Notes on a minibinder for maltose O-acetyltransferase

A proline, set in a helical stretch among leucines and isoleucines, marked the site near the N-terminus of maltose O-acetyltransferase. Lysines and an arginine lay around this nonpolar patch, and the binder was a 63-residue helical miniprotein. Every structure and outcome here was a model's prediction, and none was measured at the bench.

Target sequence: MNVIKEKIYRPLIQVGLGNYIRLKKNKVSFQRLLLKGKLIIKNNNGVVKIGKNSIIHSGVKANVLGVSSGFEIYPNARLLIGDGVCMSNTRIRCQDEIRVDDNVMIGGGVTIMDSNCHSLDYNERMFSLDGGTIISAPIHIKKGAFIGAGTFILKGVTIGEKAIVAAGSVISKDIPDGEIWGGNPAAFLRKV

Starting binder: MKKLSEKEAEKIIDFLGDPRVEENPDPYQEIVEKVMKIISSSEQIQKLFERLIEKRVKRAEKE

Computed backbone of the complex, before any changes:
Amino acid sequence: MNVIKEKIYRPLIQVGLGNYIRLKKNKVSFQRLLLKGKLIIKNNNGVVKIGKNSIIHSGVKANVLGVSSGFEIYPNARLLIGDGVCMSNTRIRCQDEIRVDDNVMIGGGVTIMDSNCHSLDYNERMFSLDGGTIISAPIHIKKGAFIGAGTFILKGVTIGEKAIVAAGSVISKDIPDGEIWGGNPAAFLRKV
Amino acid sequence: MKKLSEKEAEKIIDFLGDPRVEENPDPYQEIVEKVMKIISSSEQIQKLFERLIEKRVKRAEKE
């Protein structure tokens, strides 16, 4: 066992001390995480796990596409990131469950939201103390999928294994395994 | 540096955790490497840094 590697190098170098403290304060489970730049994270009593050997870049110095990576996890929500996942300047708001399987690659400036965050009803938005009815549904990005930069992935979507999402897309429907989709609203382009 | 005070070690940890260093680590890479070499050279210094890092983690977890 290398005490220097686990007790000093990982906190100070691989994730950075500030990030390390934020991850621990937010009760994030992680192992051999490489984190460059400042990760913004707010865990409101949910579950956050990041698998082995994943890479998160945050900030314009780390990736010119986007501004920063940030995770907001609501009470009882689950954010589950697998092994070998690479993401840059990725923003995640998790109210239900967001699962990102192993070896997924996420381009800069991607936004993943599993809820509508505010009621679609005008009176609820304007006059309700709690923001009215909020609808959420789980998101699942399956193994090996590639999410193009600037994409929005919306509630209830499953993105299939090794599927490819073209940059700048808005994904509101499931994408089958091995297919390439793009646009707003996103549509089938071709098979990989 | 055979002897490193706790206050000096705290300053090093504050520097390594500085948001400016966190957001742009490239200019500080040589300093970081020198610090890690010093820490690796002495078991006493290793234990000091390990303790100070854990203290900060524990404090943050209570908040």
């Amino acid at each position: 066992m290398n005490v220097i590697k686990e007790k000093i190098y990982r906190p100070l170098i691989q994730v950075g001390l500030g990030n390390y403290i934020r991850l621990k304060k937010n009760k994030v489970s992680f192992q051999r995480l490489l984190l460059k730049g400042k990760l913004i994270i707010k865990n409101n009593n949910g579950v956050v796990k990041i698998g082995k050997n994943s890479i998160i870049h945050s900030g314009v110095k780390a990736n010119v596409l986007g501004v920063s990576s940030g995770f907001e996890i609501y009470p009882n929500a689950r954010l589950l990131i697998g092994d070998g996942v690479c993401m840059s300047n990725t923003r995640i708001r998790c109210q239900d469950e967001i699962r990102v399987d192993d070896n997924v690659m996420i381009g800069g400036g991607v936004t993943i939201m599993d809820s509508n965050c505010h009621s679609l009803d005008y009176n609820e938005r304007m006059f309700s103390l709690d923001g009215g009815t909020i609808i959420s549904a789980p998101i699942h990005i399956k193994k090996g999928a590639f999410i193009g930069a600037g994409t929005f992935i919306l509630k209830g979507v499953t993105i299939g294994e090794k599927a490819i999402v073209a940059a700048g897309s808005v994904i509101s429907k499931d994408i089958p395994d091995g297919e390439i989709w793009g646009g707003n609203p996103a549509a089938f382009l071709r098979k990989v | 540096m055979k002897k490193l005070s706790e206050k000096e070690a705290e300053k090093i940890i504050d520097f390594l955790g500085d948001p400016r260093v966190e957001e742009n680590p490239d200019p500080y890479q040589e300093i970081v490497e020198k610090v890690m070499k010093i820490i690796s050279s002495s078991e006493q210094i290793q234990k000091l840094f390990e303790r100070l890092i854990e203290k900060r983690v524990k404090r943050a977890e209570k908040e």

Each step mutated the baseline, meaning the best design up to that point. The starting binder, which the model could not place on the target with confidence, was the first baseline.

Step 1 made M36L in the binder's third helix, and the complex was predicted to form far more readily. The binder now had a defined position, with its Leu36 resting against target Leu12 and Ile13. A branched nonpolar side chain plausibly suited these similar neighbours, though with no reliable earlier pose the gain was hard to trace. The mutation was kept.

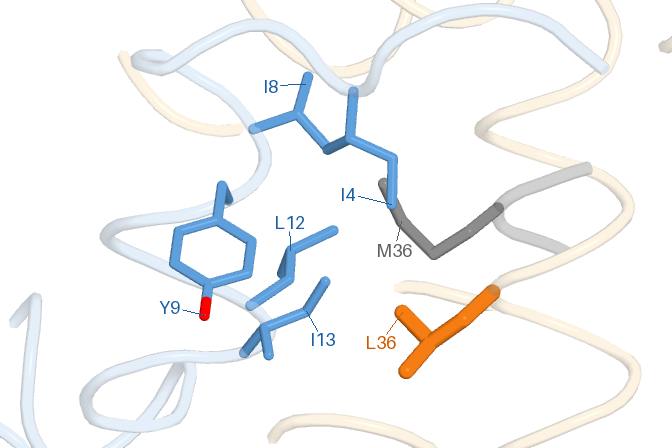
M36L near target Ile4, Ile8, Leu12 and Ile13, with the old side chain gray, the new one orange and target residues blue. Here and below, any dashes link polar atoms that lie close in one sampled model; some don't hold up in repeat predictions, and the text doesn't count them.

Step 2 paired L36Q with Q46E, which was predicted to leave a far poorer binder. No dependable pose survived. Binder Leu36 had lain on nonpolar residues, while Gln46, in the fourth helix, had hydrogen-bonded to the backbone of target Val3 and Lys5 and leaned on Ile8. Glutamine made the first position polar, and glutamate took away the second's ability to donate hydrogen bonds. Either could have done the damage, and both were dropped.

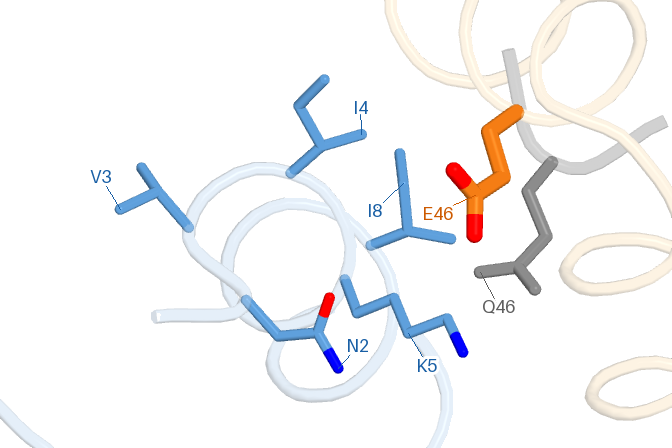
Q46E beside target residues Asn2 through Lys5 and Ile8.

With G17A and V32M in step 3, the binder was expected to bind better. In its first helix, Gly17 had only grazed target Leu17 and Gly18, whereas alanine set a methyl group against Leu17. Neither valine nor methionine at binder position 32 held a steady contact. Elsewhere, binder Glu22 reached target Gly18 and Glu63 formed a salt bridge with Lys25, while Gln46 left Ile8. Alanine may also have steadied the helix, but the credit could not be divided. Both mutations entered the baseline.

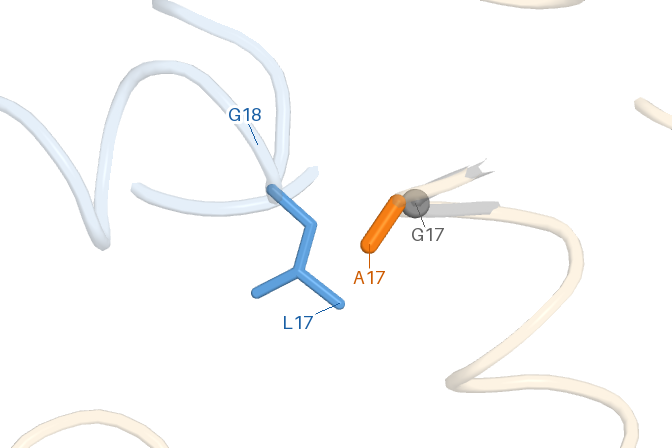
G17A next to target Leu17 and Gly18.

For the I39M and S42A variant of step 4, the modelled interface bound far worse. Ile39, in the binder's third helix, had brushed target Ile8 and Leu12; methionine lay on Tyr9 instead. In the following loop, alanine gave up Ser42's faint contact with target Asn2. The pose shifted, separating binder Glu23, Ser40 and Glu43 from target Lys38, Ile4 and Lys5, respectively. The new packing apparently did not repay that displacement, and the pair was discarded.

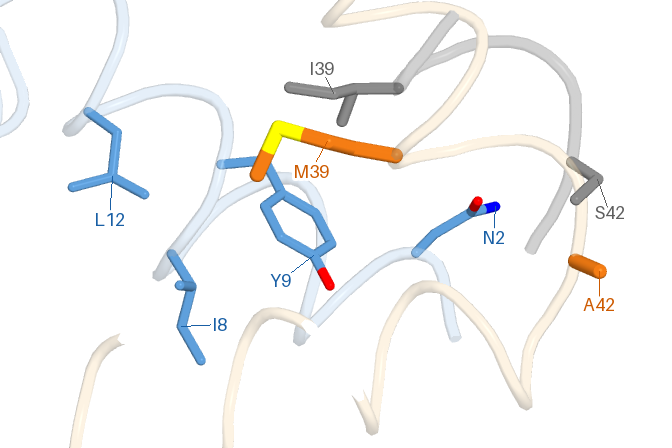
I39M and S42A with target Asn2, Ile8, Tyr9 and Leu12.

After A17Q and L36K in step 5, the complex was predicted to form less readily. Binder Gln17 retained target Leu17 and added Ile21. Lys36 reached target Ile13, where Leu36 had no lasting contact in this baseline. However, binder Leu16 lost target Leu12, and Ala60 lost Lys25. Both mutations brought polar groups to nonpolar surface, a likely cost despite the added packing. The baseline stood.

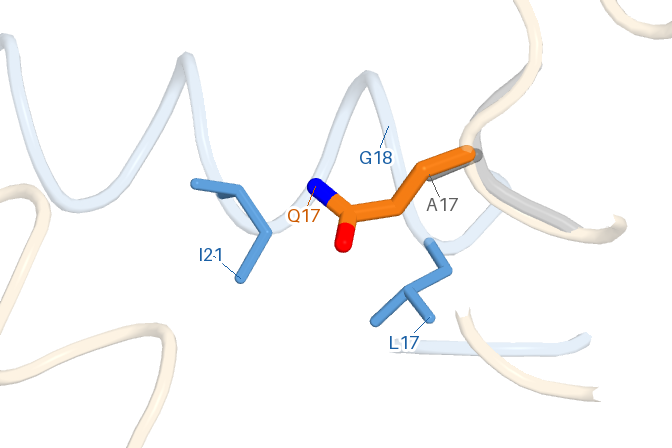
A17Q near target Leu17, Gly18 and Ile21.

Step 6, E22K with E63D, was predicted to give a far poorer binder, one that could no longer be placed reliably. Glu22, in the binder's second helix, had formed a salt bridge with target Arg22, hydrogen-bonded to the backbone of Gly18 and Asn19, and rested on Gly18 and Lys38. Lysine reversed the charge facing this basic patch. At the binder's C-terminus, aspartate shortened the side chain that had paired with target Lys25. Charge reversal seemed the likelier cause, but neither mutation was kept.

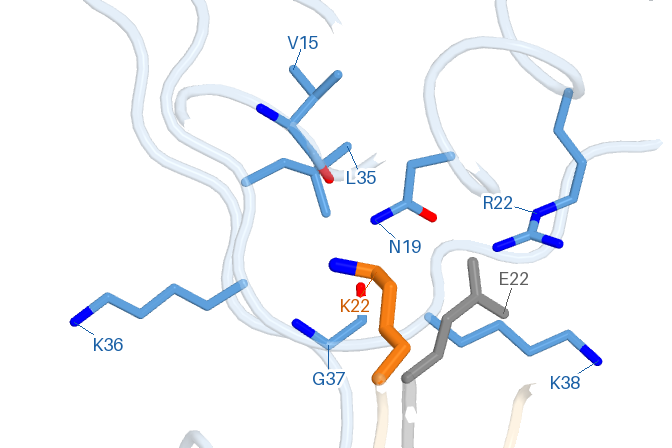
E22K, laid onto the earlier design's pose, near target Asn19, Arg22 and Lys38.

With I13L and L36M in step 7, the binder was computed to bind better. Leu13, in its first helix, lay on target Leu17 just as isoleucine had. The restored Met36 reached target Ile13, which Leu36 was no longer touching steadily. Since methionine had also been present in the unplaced starting binder, its value probably depended on the surrounding mutations, or Leu13 supplied the gain. Both were carried forward.

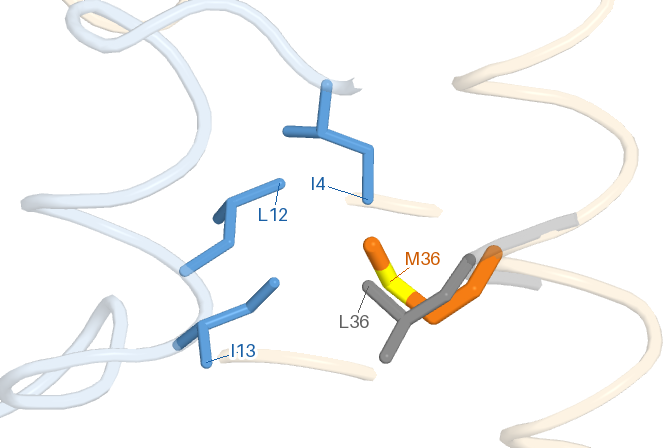
L36M beside target Ile4, Leu12 and Ile13.

For E23P and S40H in step 8, the predicted interface bound far worse, and the pose became uncertain. Binder Glu23 had lightly touched target Lys38 and Lys61, and Ser40 had sat against Ile4. Proline removed a favourable charge and could have distorted the second helix, while histidine may have been too bulky at the end of the third. The baseline was unchanged.

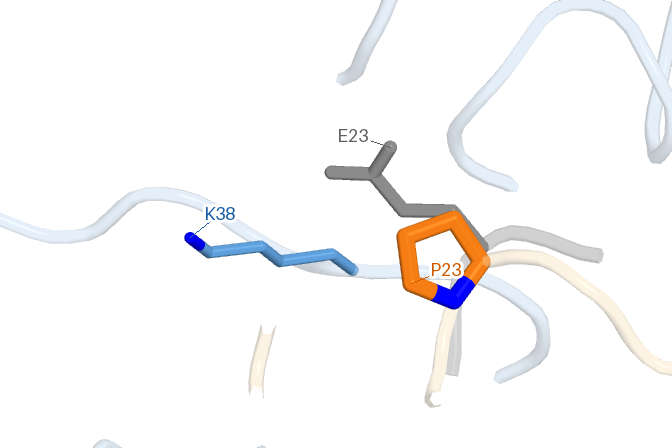
E23P near target Lys38.

Step 9 made I53L alone, and the complex was predicted to form far less readily. Ile53, in the binder's fourth helix, had nestled among target Pro11, Leu12, Leu17 and Tyr20. Leucine retained only Pro11, and binder Arg56 also lost target Ile21. Because the two side chains have the same size and differ in branching, this pocket appeared to select for shape. Isoleucine stayed.

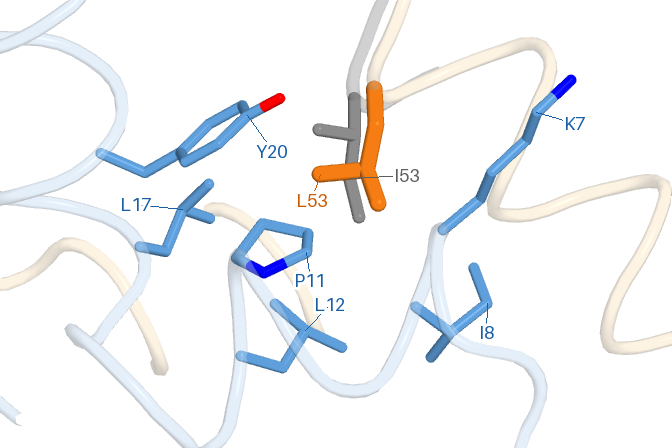
I53L among target Pro11, Leu12, Leu17 and Tyr20.

V57S, in step 10, was predicted to leave a poorer binder. One turn further along the same helix, Val57 had pressed against target Tyr20 and Lys24. Serine only skimmed these and Ile21. Binder Glu61 gained contact with target Lys24, but Arg56 lost Ile21. The small polar side chain probably covered the tyrosine ring too poorly, and valine was retained.

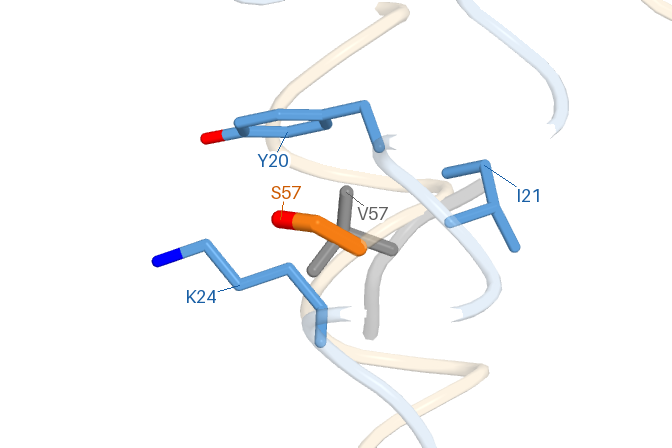
V57S with target Tyr20, Ile21 and Lys24.

With P27L in step 11, the binder was expected to bind better. Neither residue at this position in the third helix held a steady target contact. Nearby binder Pro25, however, now lay against target Lys36, Lys61 and Ala62, while binder Leu16 left target Leu12 and Leu17, and Ala17 left Leu17. The effect seemed indirect, perhaps because freeing the backbone from proline let the start of the helix settle differently. This variant became the baseline.

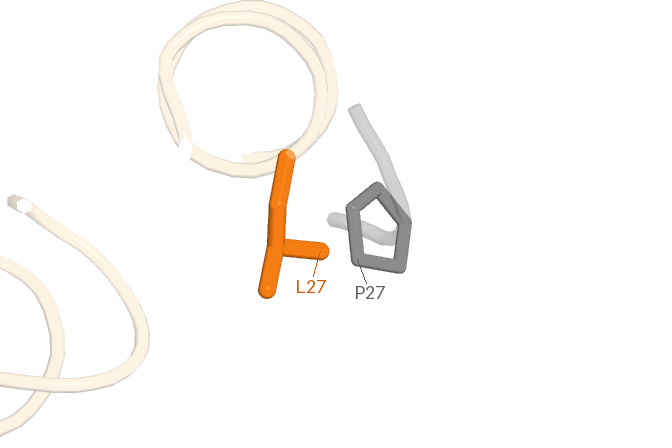
P27L, with the old binder laid onto the new pose and no target residue close enough to draw.

For I53M and A60W in step 12, the modelled interface bound far worse. Binder Met53 kept target Pro11 and Leu12 and gained Ile8, but gave up Leu17 and Tyr20. Trp60, further along the fourth helix, added target Ile21 to alanine's contact with Lys25. At the other end of the interface, binder Ser40 lost its hydrogen bonds to target Asn2, and Gln46 its bond to Val3. A poorer pocket fit or the bulky tryptophan could have unseated the binder. Neither was kept.

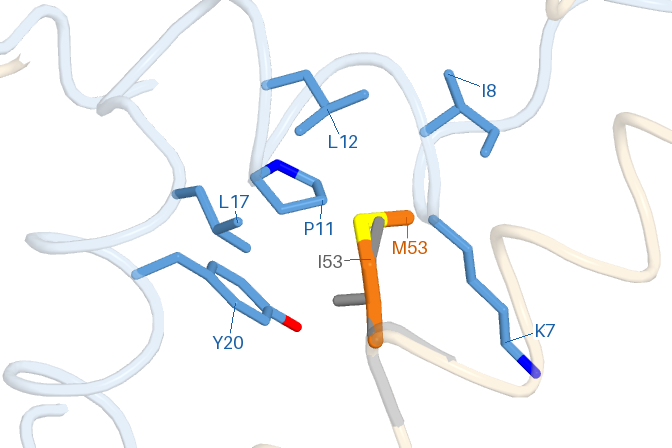
I53M among target Ile8, Pro11, Leu12, Leu17 and Tyr20.

After E50D and E61A in step 13, the complex was predicted to form about as readily. Both lay in the binder's fourth helix. Asp50 kept target Lys7 but no longer reached Ile8, and Ala61 shed a marginal contact with Lys24 and Lys25. Binder Ser40 gained target Ile4 as Met36 lost Ile8. These small exchanges appeared to balance, and the baseline stood.

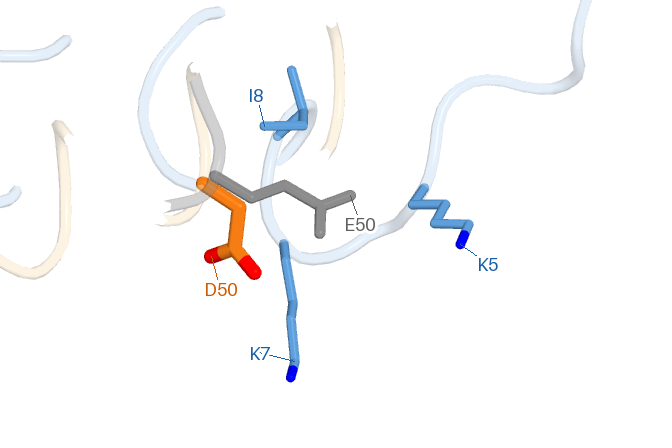
E50D near target Lys5, Lys7 and Ile8.

Step 14 combined S41L and F49W, predicted to make a far poorer binder with no trustworthy pose. Binder Ser41, ending the third helix, had just touched target Met1 and Asn2, and Phe49, in the fourth, had just touched Ile8. Such light contacts explained little. The larger side chains may have crowded the interface or the binder's own fold, and both were dropped.

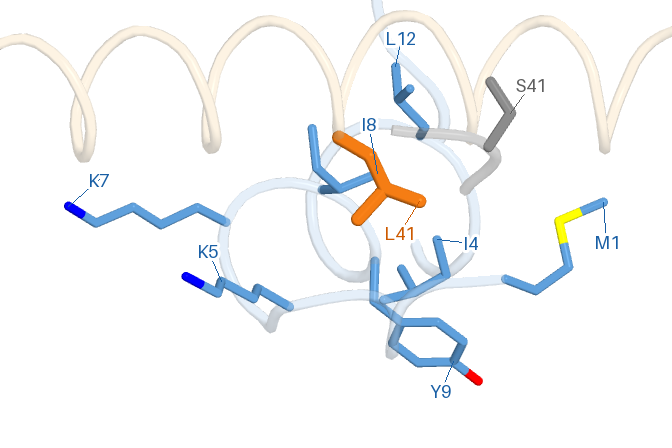
S41L, laid onto the earlier design's pose, with target Met1, Ile4, Lys5 and Ile8.

With E22Q and A60T in step 15, the binder was computed to bind far worse. Binder Gln22 touched target Gly16, Asn19 and Lys38 and hydrogen-bonded to the backbone of Gly18 and Asn19, but the salt bridge to Arg22 was gone. Thr60 added target Ile21 to Lys25. Binder Leu16 and Ala17 regained target Leu17, while Ile53 lost Tyr20. The extra contacts apparently could not offset the lost charge pair or the disturbed pocket. The variant was set aside.

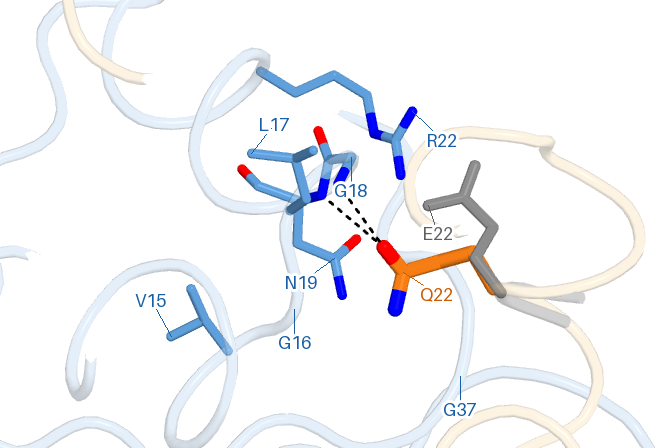
E22Q near target Gly16, Gly18, Asn19 and Arg22.

For E22K and E61N in step 16, the predicted interface bound far worse and could not be positioned confidently. Binder Glu22 had paired with target Arg22 and rested on Lys38, whereas Glu61 had been peripheral to Lys24 and Lys25. Since Glu61 had been replaced in step 13 with little net effect, suspicion fell on the lysine, though it was never tested alone. The baseline stayed.

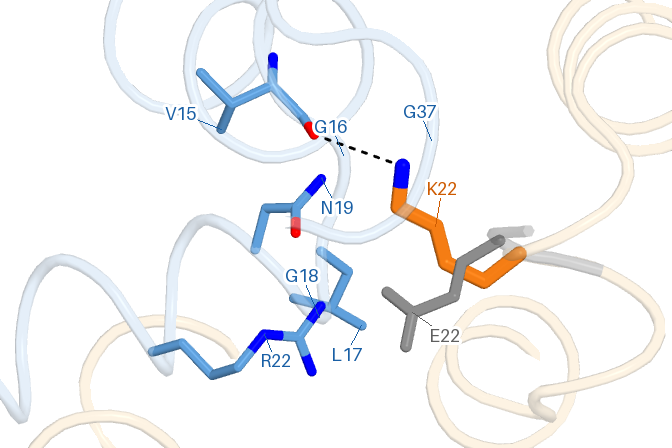
E22K beside target Gly18, Asn19 and Arg22.

Step 17 made Q46D alone, and the complex was predicted to form far less readily, again without a reliable pose. Binder Gln46 had bonded to the backbone of target Val3 and Lys5 and lain against Ile8. Aspartate was shorter and, like the glutamate of step 2, carried a negative charge in place of an amide donor. This suggested that the target backbone needed the amide, and glutamine remained.

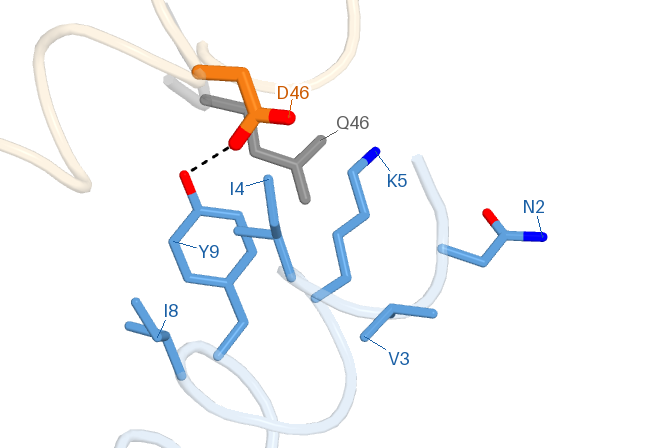
Q46D with target Val3, Lys5 and Ile8.

S42Y, in step 18, was predicted to leave binding about unchanged. In this binder loop, tyrosine merely grazed target Asn2, as serine had. The ring apparently found nothing more to hold, and it was not adopted.

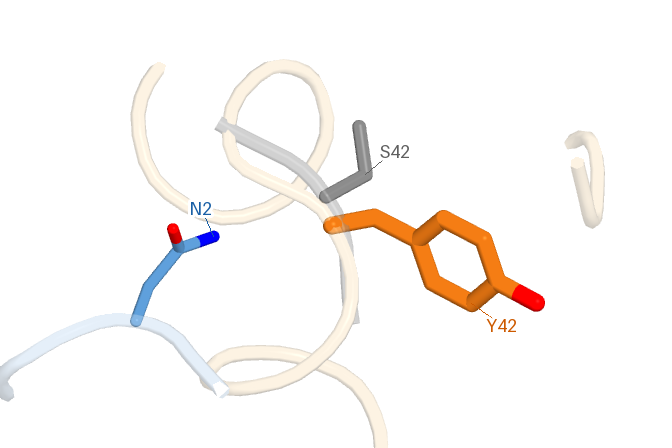
S42Y near target Asn2.

The best design was therefore the baseline from step 11, predicted to bind far better than the start and with a confidently modelled interface. It carried I13L, G17A, P27L and V32M, with position 36 back at methionine.

Final binder: MKKLSEKEAEKILDFLADPRVEENPDLYQEIMEKVMKIISSSEQIQKLFERLIEKRVKRAEKE

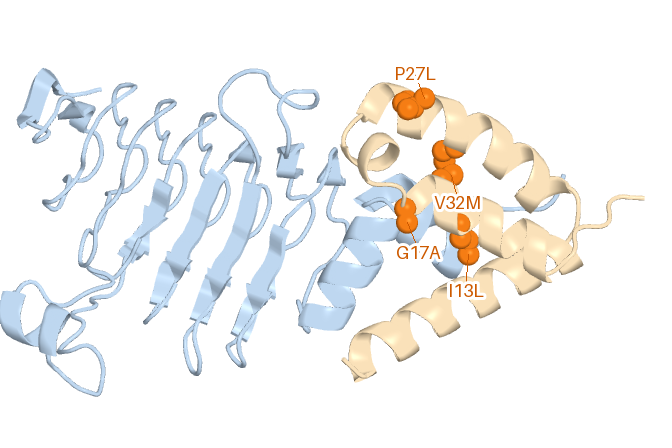
The whole final complex, with the target pale blue, the binder pale orange and side chains that differ from the start as orange spheres.

The predictions favored a closely fitted nonpolar centre. Binder position 53 preferred isoleucine against target Pro11, Leu12, Leu17 and Tyr20, with valine at 57 covering Tyr20 and Lys24. Binder Leu13, Met32, Met36 and Ile39 covered target Leu17, Leu12, Ile13, Ile4 and Ile8 between them. Leucine in place of proline at binder position 27 was favored without touching the target.

Around that centre, the predictions favored glutamine at binder position 46 for the backbone of target Val3 and Lys5, and glutamate at 22 facing Arg22. The final model also had binder Ser40 bonded to target Asn2, Tyr28 bonded to the backbone of Leu12 and Leu17, Pro25 against Lys36, Lys61 and Ala62, and Glu63 paired with Lys25. Binder positions 42, 50 and 61 tolerated some change. The clearest things to avoid were leucine at 53, serine at 57 and an acid at 46. On the weaker evidence of paired mutations, the predictions also disfavored losing the negative charge at 22, polar residues at 36, proline at 23, and added bulk at 40, 41, 49 or 60.